# Editing a minibinder against a CZB domain protein

Our target was a CZB domain-containing protein from Burkholderiaceae, possibly a single domain of a larger chain. Its site was a mostly helical surface, where hydrophobic side chains lay among small polar ones.

Here is the target: MLFDDTLEEHRMAGVSLRCGMHQRVQLITCAFANERSCALGRWLHEEGTRCDEFPELQQLRMAHASFHTIALVIAISITQGRLAEAAVMLEPDALFESATRMLIHAVSRFEKCLGLGGALTPAPHRLLH

And here is the starting binder, 63 residues long: MTIEELIDALHENGVDVRGLSDPERRARLKARIAEKVRGKSPAERREMLAEIVQIIAEAVAAQ

A model of the two together, with the target as the first chain:
Amino acid sequence: MLFDDTLEEHRMAGVSLRCGMHQRVQLITCAFANERSCALGRWLHEEGTRCDEFPELQQLRMAHASFHTIALVIAISITQGRLAEAAVMLEPDALFESATRMLIHAVSRFEKCLGLGGALTPAPHRLLH
Amino acid sequence: MTIEELIDALHENGVDVRGLSDPERRARLKARIAEKVRGKSPAERREMLAEIVQIIAEAVAAQ
Repeated sequence: MLFDDTLEEHRMAGVSLRCGMHQRVQLITCAFANERSCALGRWLHEEGTRCDEFPELQQLRMAHASFHTIALVIAISITQGRLAEAAVMLEPDALFESATRMLIHAVSRFEKCLGLGGALTPAPHRLLH
Repeated sequence: MTIEELIDALHENGVDVRGLSDPERRARLKARIAEKVRGKSPAERREMLAEIVQIIAEAVAAQ
């Protein structure tokens, strides 16, 4: 799928945050900050602008920005030693997992809108308006 | 950490998104969140964390 590698990169952010919380790596907080520097973020603000009329793209941009903000909040909390707060945000069904699911869902909705969900030719008449 | 400290930390850690690079917009964001949490207990503020992060994310996205 068009975004499978970028979704996996975003899932791996959770692994990085948990490693940082358990002091296995030193987190670099600014690496989470620029949502436009990851592959999905670059696409959303460059090639994706051709699809700006679709509400699914705008929903995806919001879910993606929210994911990066949440990841950065957690990373900052960890680097400041506020591990109990970070742990709560990383619990199952808590802030980080919820943001991850919202991002995955937003990607899925957008890919279906473009006809990419079946890995076949899109339905361009619906996608063009 | 206070919400003001978090917003300043986001800015200092390289969030140069237009919503946080402008000191006036940062101050307005801090004031909006302060009003939202006015009178709330520490437990209530922890429960509001997702809502607060969403407000910040919206401010960041409003470029």

The binder met the target with two of its three helices. From helix 1, L6, A9 and L10 covered target L72, V73 and I76, while N13 hydrogen-bonded to target T29. From helix 3, L49, A50, V53, A57 and A61 lay along a strip running from target M89 to M62.

All structures and outcomes here were computed, and none was tested by experiment. Each candidate was made from the best design so far, the parent, and its edits were kept only if it outranked that parent.

## L6->W and L10->D

We began with L6->W and L10->D, which were predicted to weaken binding. In the parent, these helix 1 leucines rested on target V73 and on L72 and I76, respectively. The candidate had no reliable pose, but burying a carboxylate against such greasy residues would probably be costly.

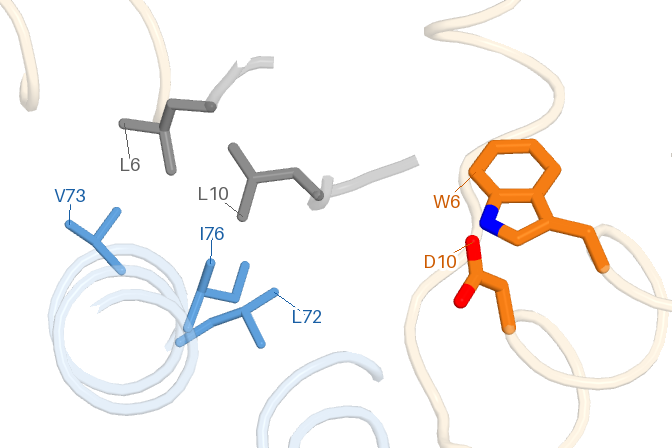
L6->W and L10->D laid onto the parent's pose, with old side chains gray, new ones orange, and target L72, V73 and I76 blue. In every panel, a dashed line is a polar contact in that particular model; the description keeps to bonds found in a majority of the models.

## A9->I and I55->E

With A9->I and I55->E, the binder was predicted to bind worse and could not be placed with confidence. Its A9 had sat against target I76, perhaps leaving little room for a branched side chain. Binder I55 had no stable contact, though a charge there might have unsettled helix 3.

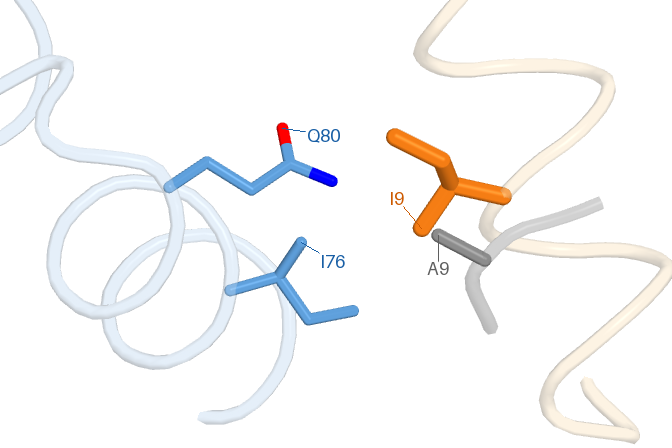
A9->I beside target I76 and Q80.

## M1->R, L10->F and A57->L

The modelled interface deteriorated under M1->R, L10->F and A57->L, leaving the pose uncertain. Binder M1 had leaned on target R82, which an arginine might repel. The other edits enlarged side chains already touching the target, including A57 on helix 3, which faced target S66 and T69.

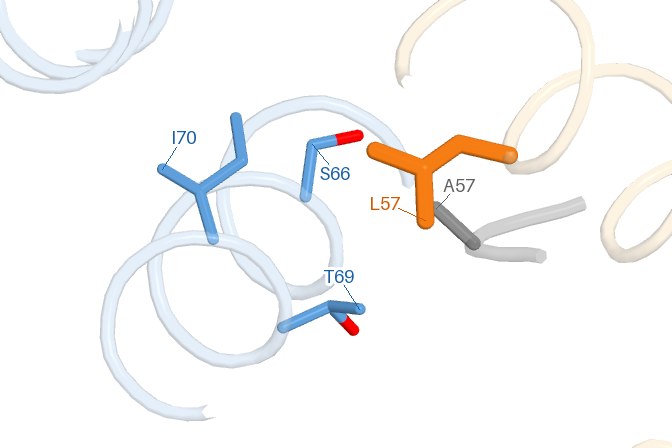
A57->L with target S66, T69 and I70.

## L10->F and A57->L

L10->F and A57->L by themselves were also predicted to impair binding, again without a dependable pose. So the loss did not require the arginine. Crowding was a plausible cause, though we could not say at which position.

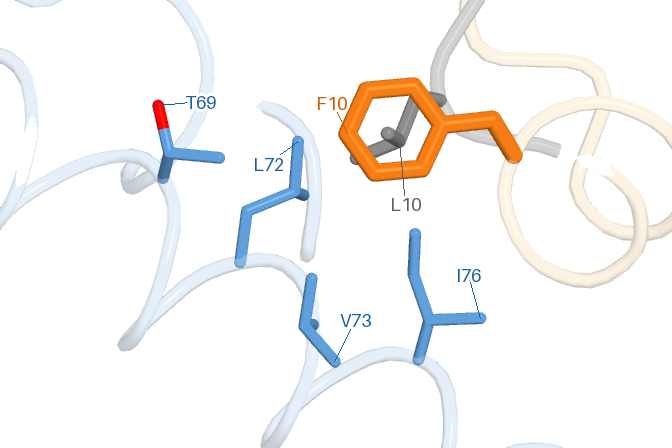
L10->F among target T69, L72, V73 and I76.

## V15->Q, G19->S and S21->T

Three loop edits, V15->Q, G19->S and S21->T, were predicted to strengthen binding, and this candidate became the parent. Binder V15 had grazed target A33 and L72; glutamine also brushed E35 and T69. A longer, polar side chain may have suited this partly polar rim. Binder positions 19 and 21 made no lasting contact before or after, but could have helped by shaping the loop.

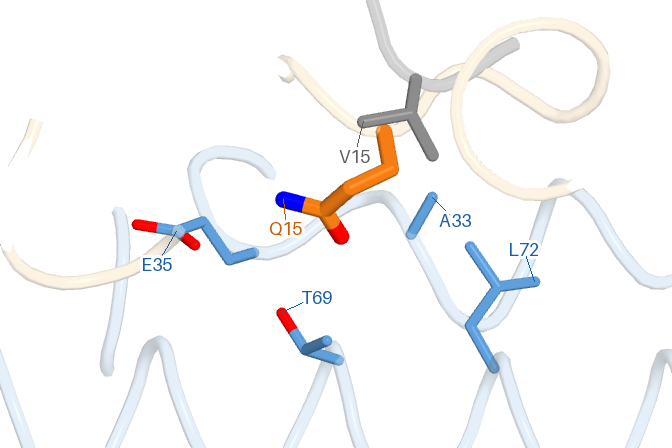
V15->Q near target A33, E35, T69 and L72.

## L6->M, G14->Y and Q15->F

L6->M, G14->Y and Q15->F were expected to reduce affinity sharply, and no trustworthy pose emerged. Binder G14 and Q15 had both skimmed target A33, so two aromatic rings may have overfilled that corner. Losing glycine's flexibility, or the leucine's fit on target V73, could also have mattered.

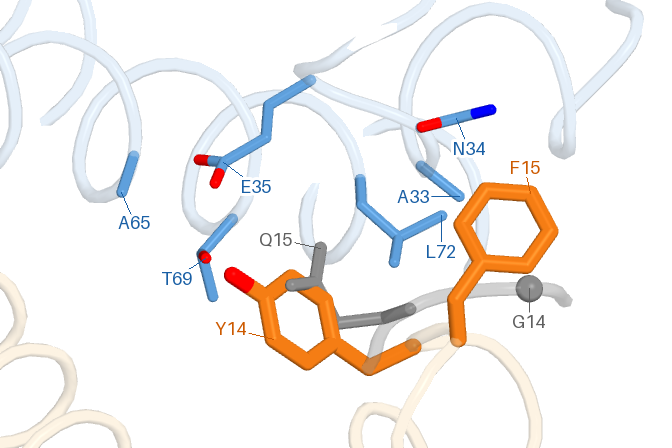
Q15->F and G14->Y near target A33, N34, E35, T69 and L72.

## L10->A and Q15->L

The candidate carrying L10->A and Q15->L was predicted to bind worse. Its new loop leucine settled against target A33, T69 and L72, and its M1 gained target S77. But binder position 10, previously seated on target T69 and L72, now only grazed L72 and I76, and binder N13 lost its packing on L72. The added contacts apparently could not offset the loss along helix 1.

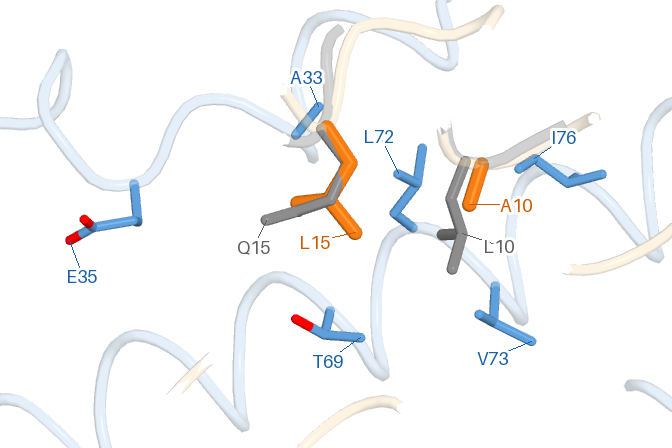
Q15->L and L10->A with target A33, T69, L72 and I76.

## N13->H, L20->I and A31->S

N13->H, L20->I and A31->S were predicted to weaken binding greatly, with no clear pose. Of these binder residues, only N13 had engaged the target, hydrogen-bonding to T29 and lying against L72 and I76. A histidine ring may not have reproduced the amide's geometry.

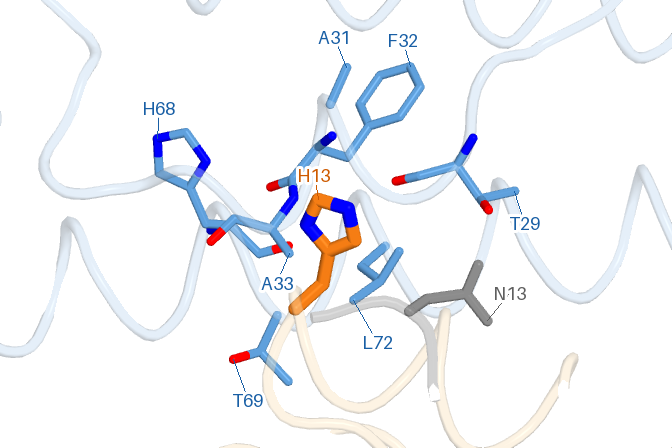
N13->H laid onto the parent's pose, near target T29, A33 and L72.

## S19->G, A31->E and Q63->N

Next came S19->G, A31->E and Q63->N, and the modelled interface deteriorated. None of these positions held a target contact in either design. Binder A57 lost its packing on target I70, but the contacts did not reveal why.

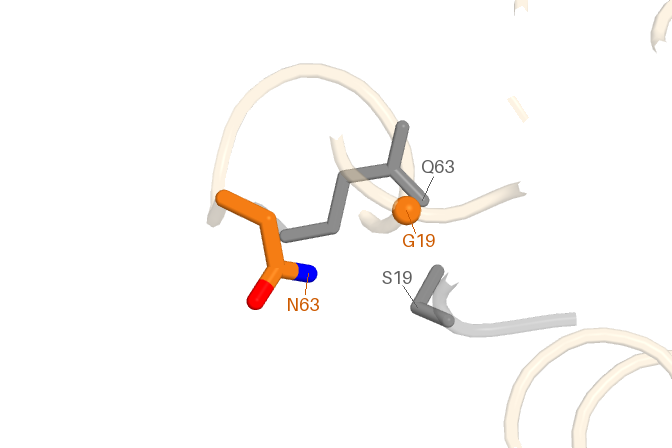
Q63->N and S19->G, with no target residue close enough to draw.

## H11->I and K40->R

H11->I and K40->R were expected to enhance affinity substantially, and both were carried forward. Neither position, in helix 1 and a loop respectively, steadily touched the target before or after, and binder L10 even lost contact with target T69. The contacts did not explain the gain; a better-supported binder fold was one possibility.

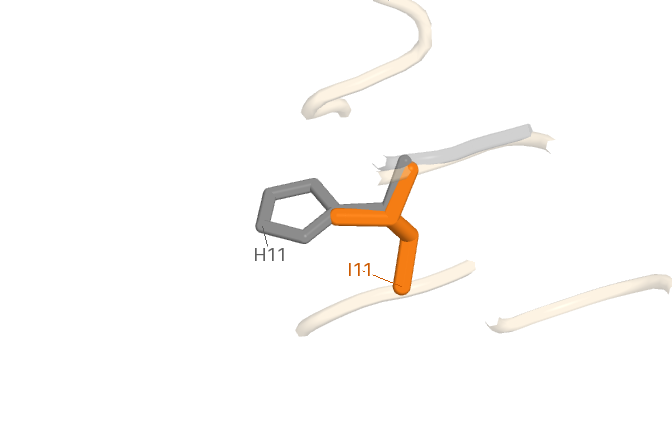
H11->I, with no target residue in drawing range.

## M1->E and A57->V

With M1->E and A57->V, the binder was predicted to bind far worse, and its placement became unreliable. Glutamate might have paired with target R82, where methionine had rested, but we saw no evidence of that. Binder A57 had nestled among target S66, T69 and I70, a space perhaps too tight even for valine.

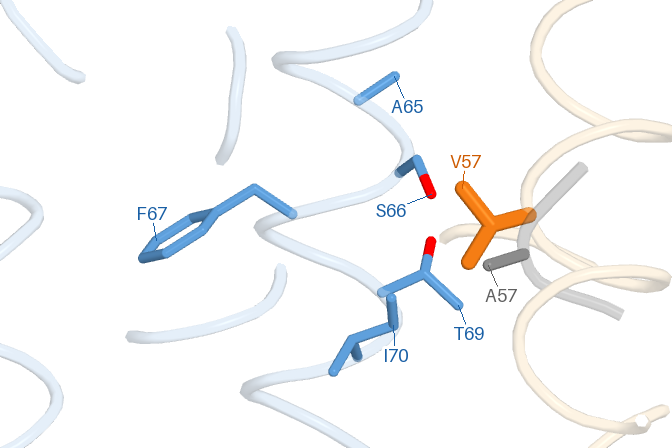
A57->V laid onto the parent's pose, against target S66, T69 and I70.

## E12->A and S19->G

E12->A and S19->G were predicted to impair binding severely. Neither position had a persistent target contact in either design, so the interface offered no explanation. Restoring the binder's G19 had now accompanied two losses, hinting that serine steadied the loop, although that edit never came alone.

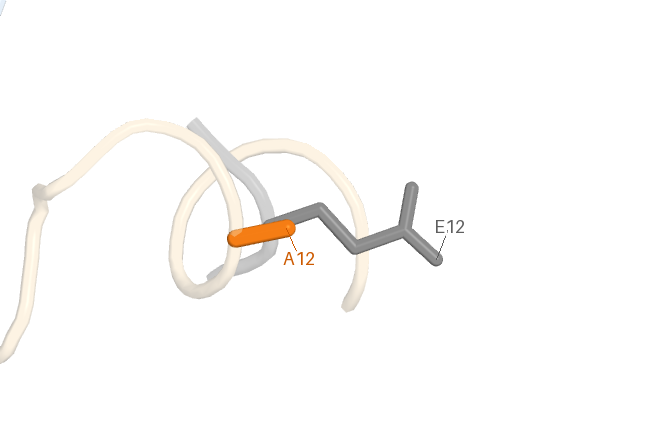
E12->A, with no target residue near enough to show.

## L6->F and N13->L

The modelled interface deteriorated markedly with L6->F and N13->L, and the pose was left in doubt. Leucine could not supply the side-chain hydrogen bond that binder N13 had made to target T29, and phenylalanine may have fitted poorly over target V73.

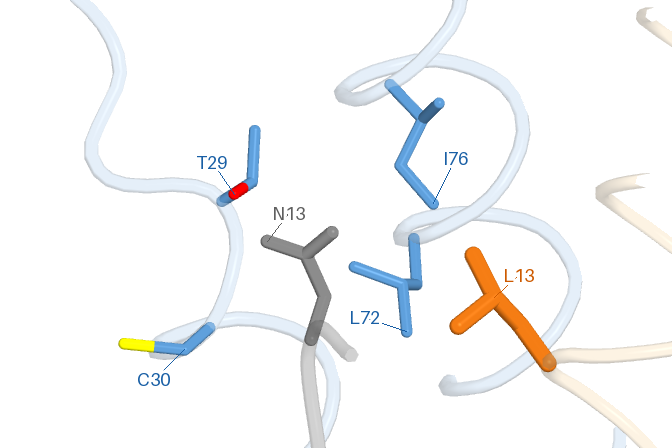
N13->L with target T29, C30, L72 and I76.

## L10->V, V60->T and A61->M

L10->V, V60->T and A61->M were expected to reduce affinity greatly. Binder V10 kept the leucine's partners, target L72, V73 and I76, while position 60 traded a light touch on target T69 for one on A65. Binder M61 reached target R61, M62 and A65, where alanine had met M62 and S66.

But the whole binder shifted. Despite some new packing, its N13 lost the hydrogen bond to target T29, its L49 left target E85, and its R18 approached the like-charged target R36. The bulkier methionine may have levered it out of place.

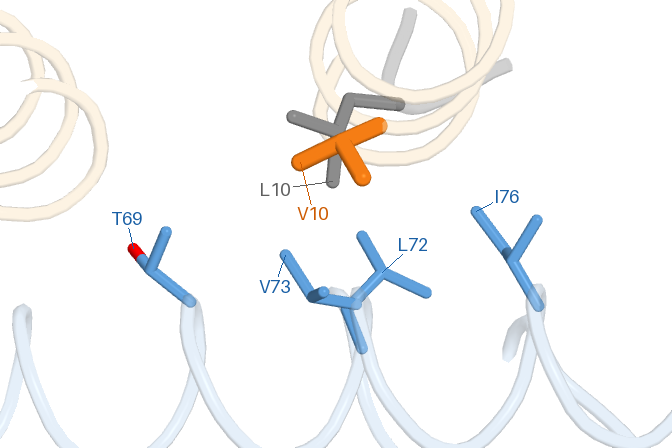
L10->V facing target T69, L72, V73 and I76.

## Q54->F and A62->L

On helix 3, Q54->F and A62->L were predicted to weaken binding. Both positions had made only glancing contact. Now the phenylalanine pressed on target I70, L95 and M102, and the leucine on target M62. More hydrophobic contact was therefore no guarantee of a better prediction, and the cause of the loss stayed unclear.

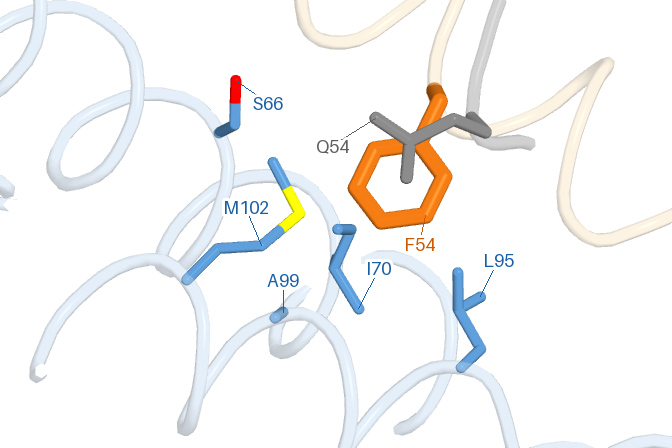
Q54->F with target S66, I70, L95, A99 and M102.

## E4->D and R25->H

E4->D and R25->H were predicted to improve binding, giving us a new parent. These positions, in helices 1 and 2, had no regular target contact before or after. Binder Q15 gained packing on target T69, so the benefit may have been indirect.

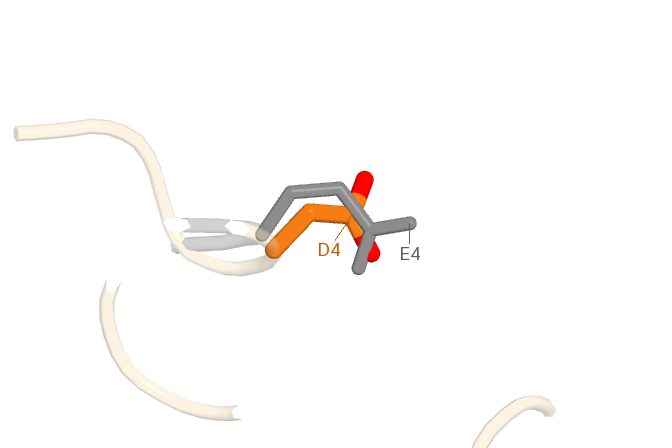
E4->D, with no target residue close enough to appear.

## L49->S and Q54->S

The candidate with L49->S and Q54->S was predicted to bind much worse. Binder L49 had covered target E85 and M89, and serine held neither. Position 54 kept only a faint touch on target L95. Farther away, binder Q15 lost its packing on target T69 and a hydrogen bond to the backbone of target A33. The small polar residues probably left helix 3 less firmly seated.

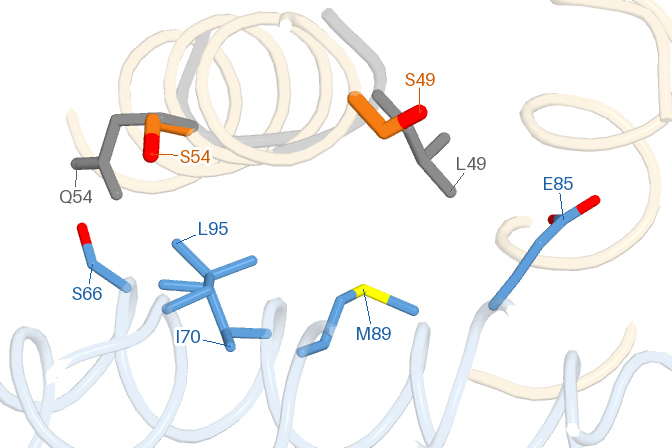
L49->S and Q54->S with target S66, I70, E85, M89 and L95.

## A9->L and L10->A

A9->L and L10->A were predicted to impair binding heavily, and no convincing pose was found. Binder A9 had touched target I76, while L10 had spanned target L72, V73 and I76. The swap preserved composition, which suggested that the placement of the bulk mattered.

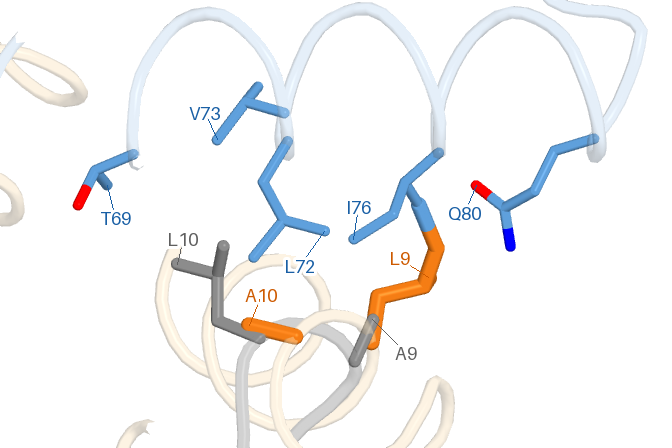
L10->A and A9->L beside target L72, V73, I76 and Q80.

## What this target wants from a binder

The best design carried E4->D, H11->I, V15->Q, G19->S, S21->T, R25->H and K40->R. Its interface was confidently modelled, and it was predicted to bind far better than the starting binder.

Here is its sequence: MTIDELIDALIENGQDVRSLTDPEHRARLKARIAEKVRGRSPAERREMLAEIVQIIAEAVAAQ

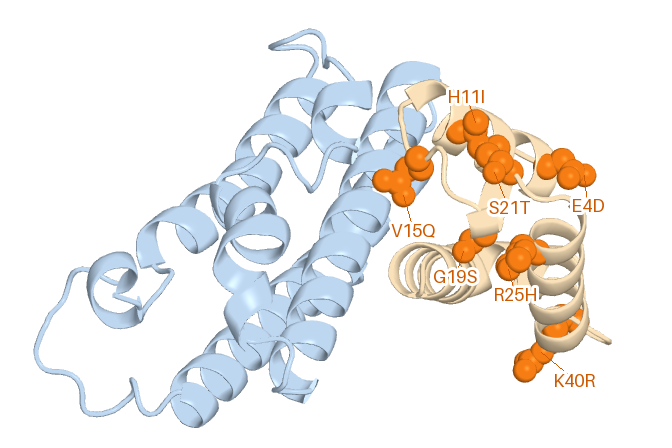
The whole final complex, with the target pale blue, the binder pale orange and side chains that differ from the start as orange spheres.

The predictions favored a closely fitted aliphatic center: binder L6, A9 and L10 over target L72, V73 and I76, with binder L49 on target E85 and M89, and V53 on target V73 and L95. They favored small residues at binder 57 and 61, against the target helix running from M62 to I70. At the rim, they favored amides, with binder N13 hydrogen-bonding to target T29, and Q15 to target T69 and the A33 backbone. Binder M1 stayed against target R82.

They disfavored candidates that enlarged binder positions 6, 9, 57 or 61, replaced L10 or N13, or shrank L49. Because edits always came in groups, these single-position preferences remained inferences. Overall, the predictions favored keeping the central contacts intact while varying the rim and positions away from the interface.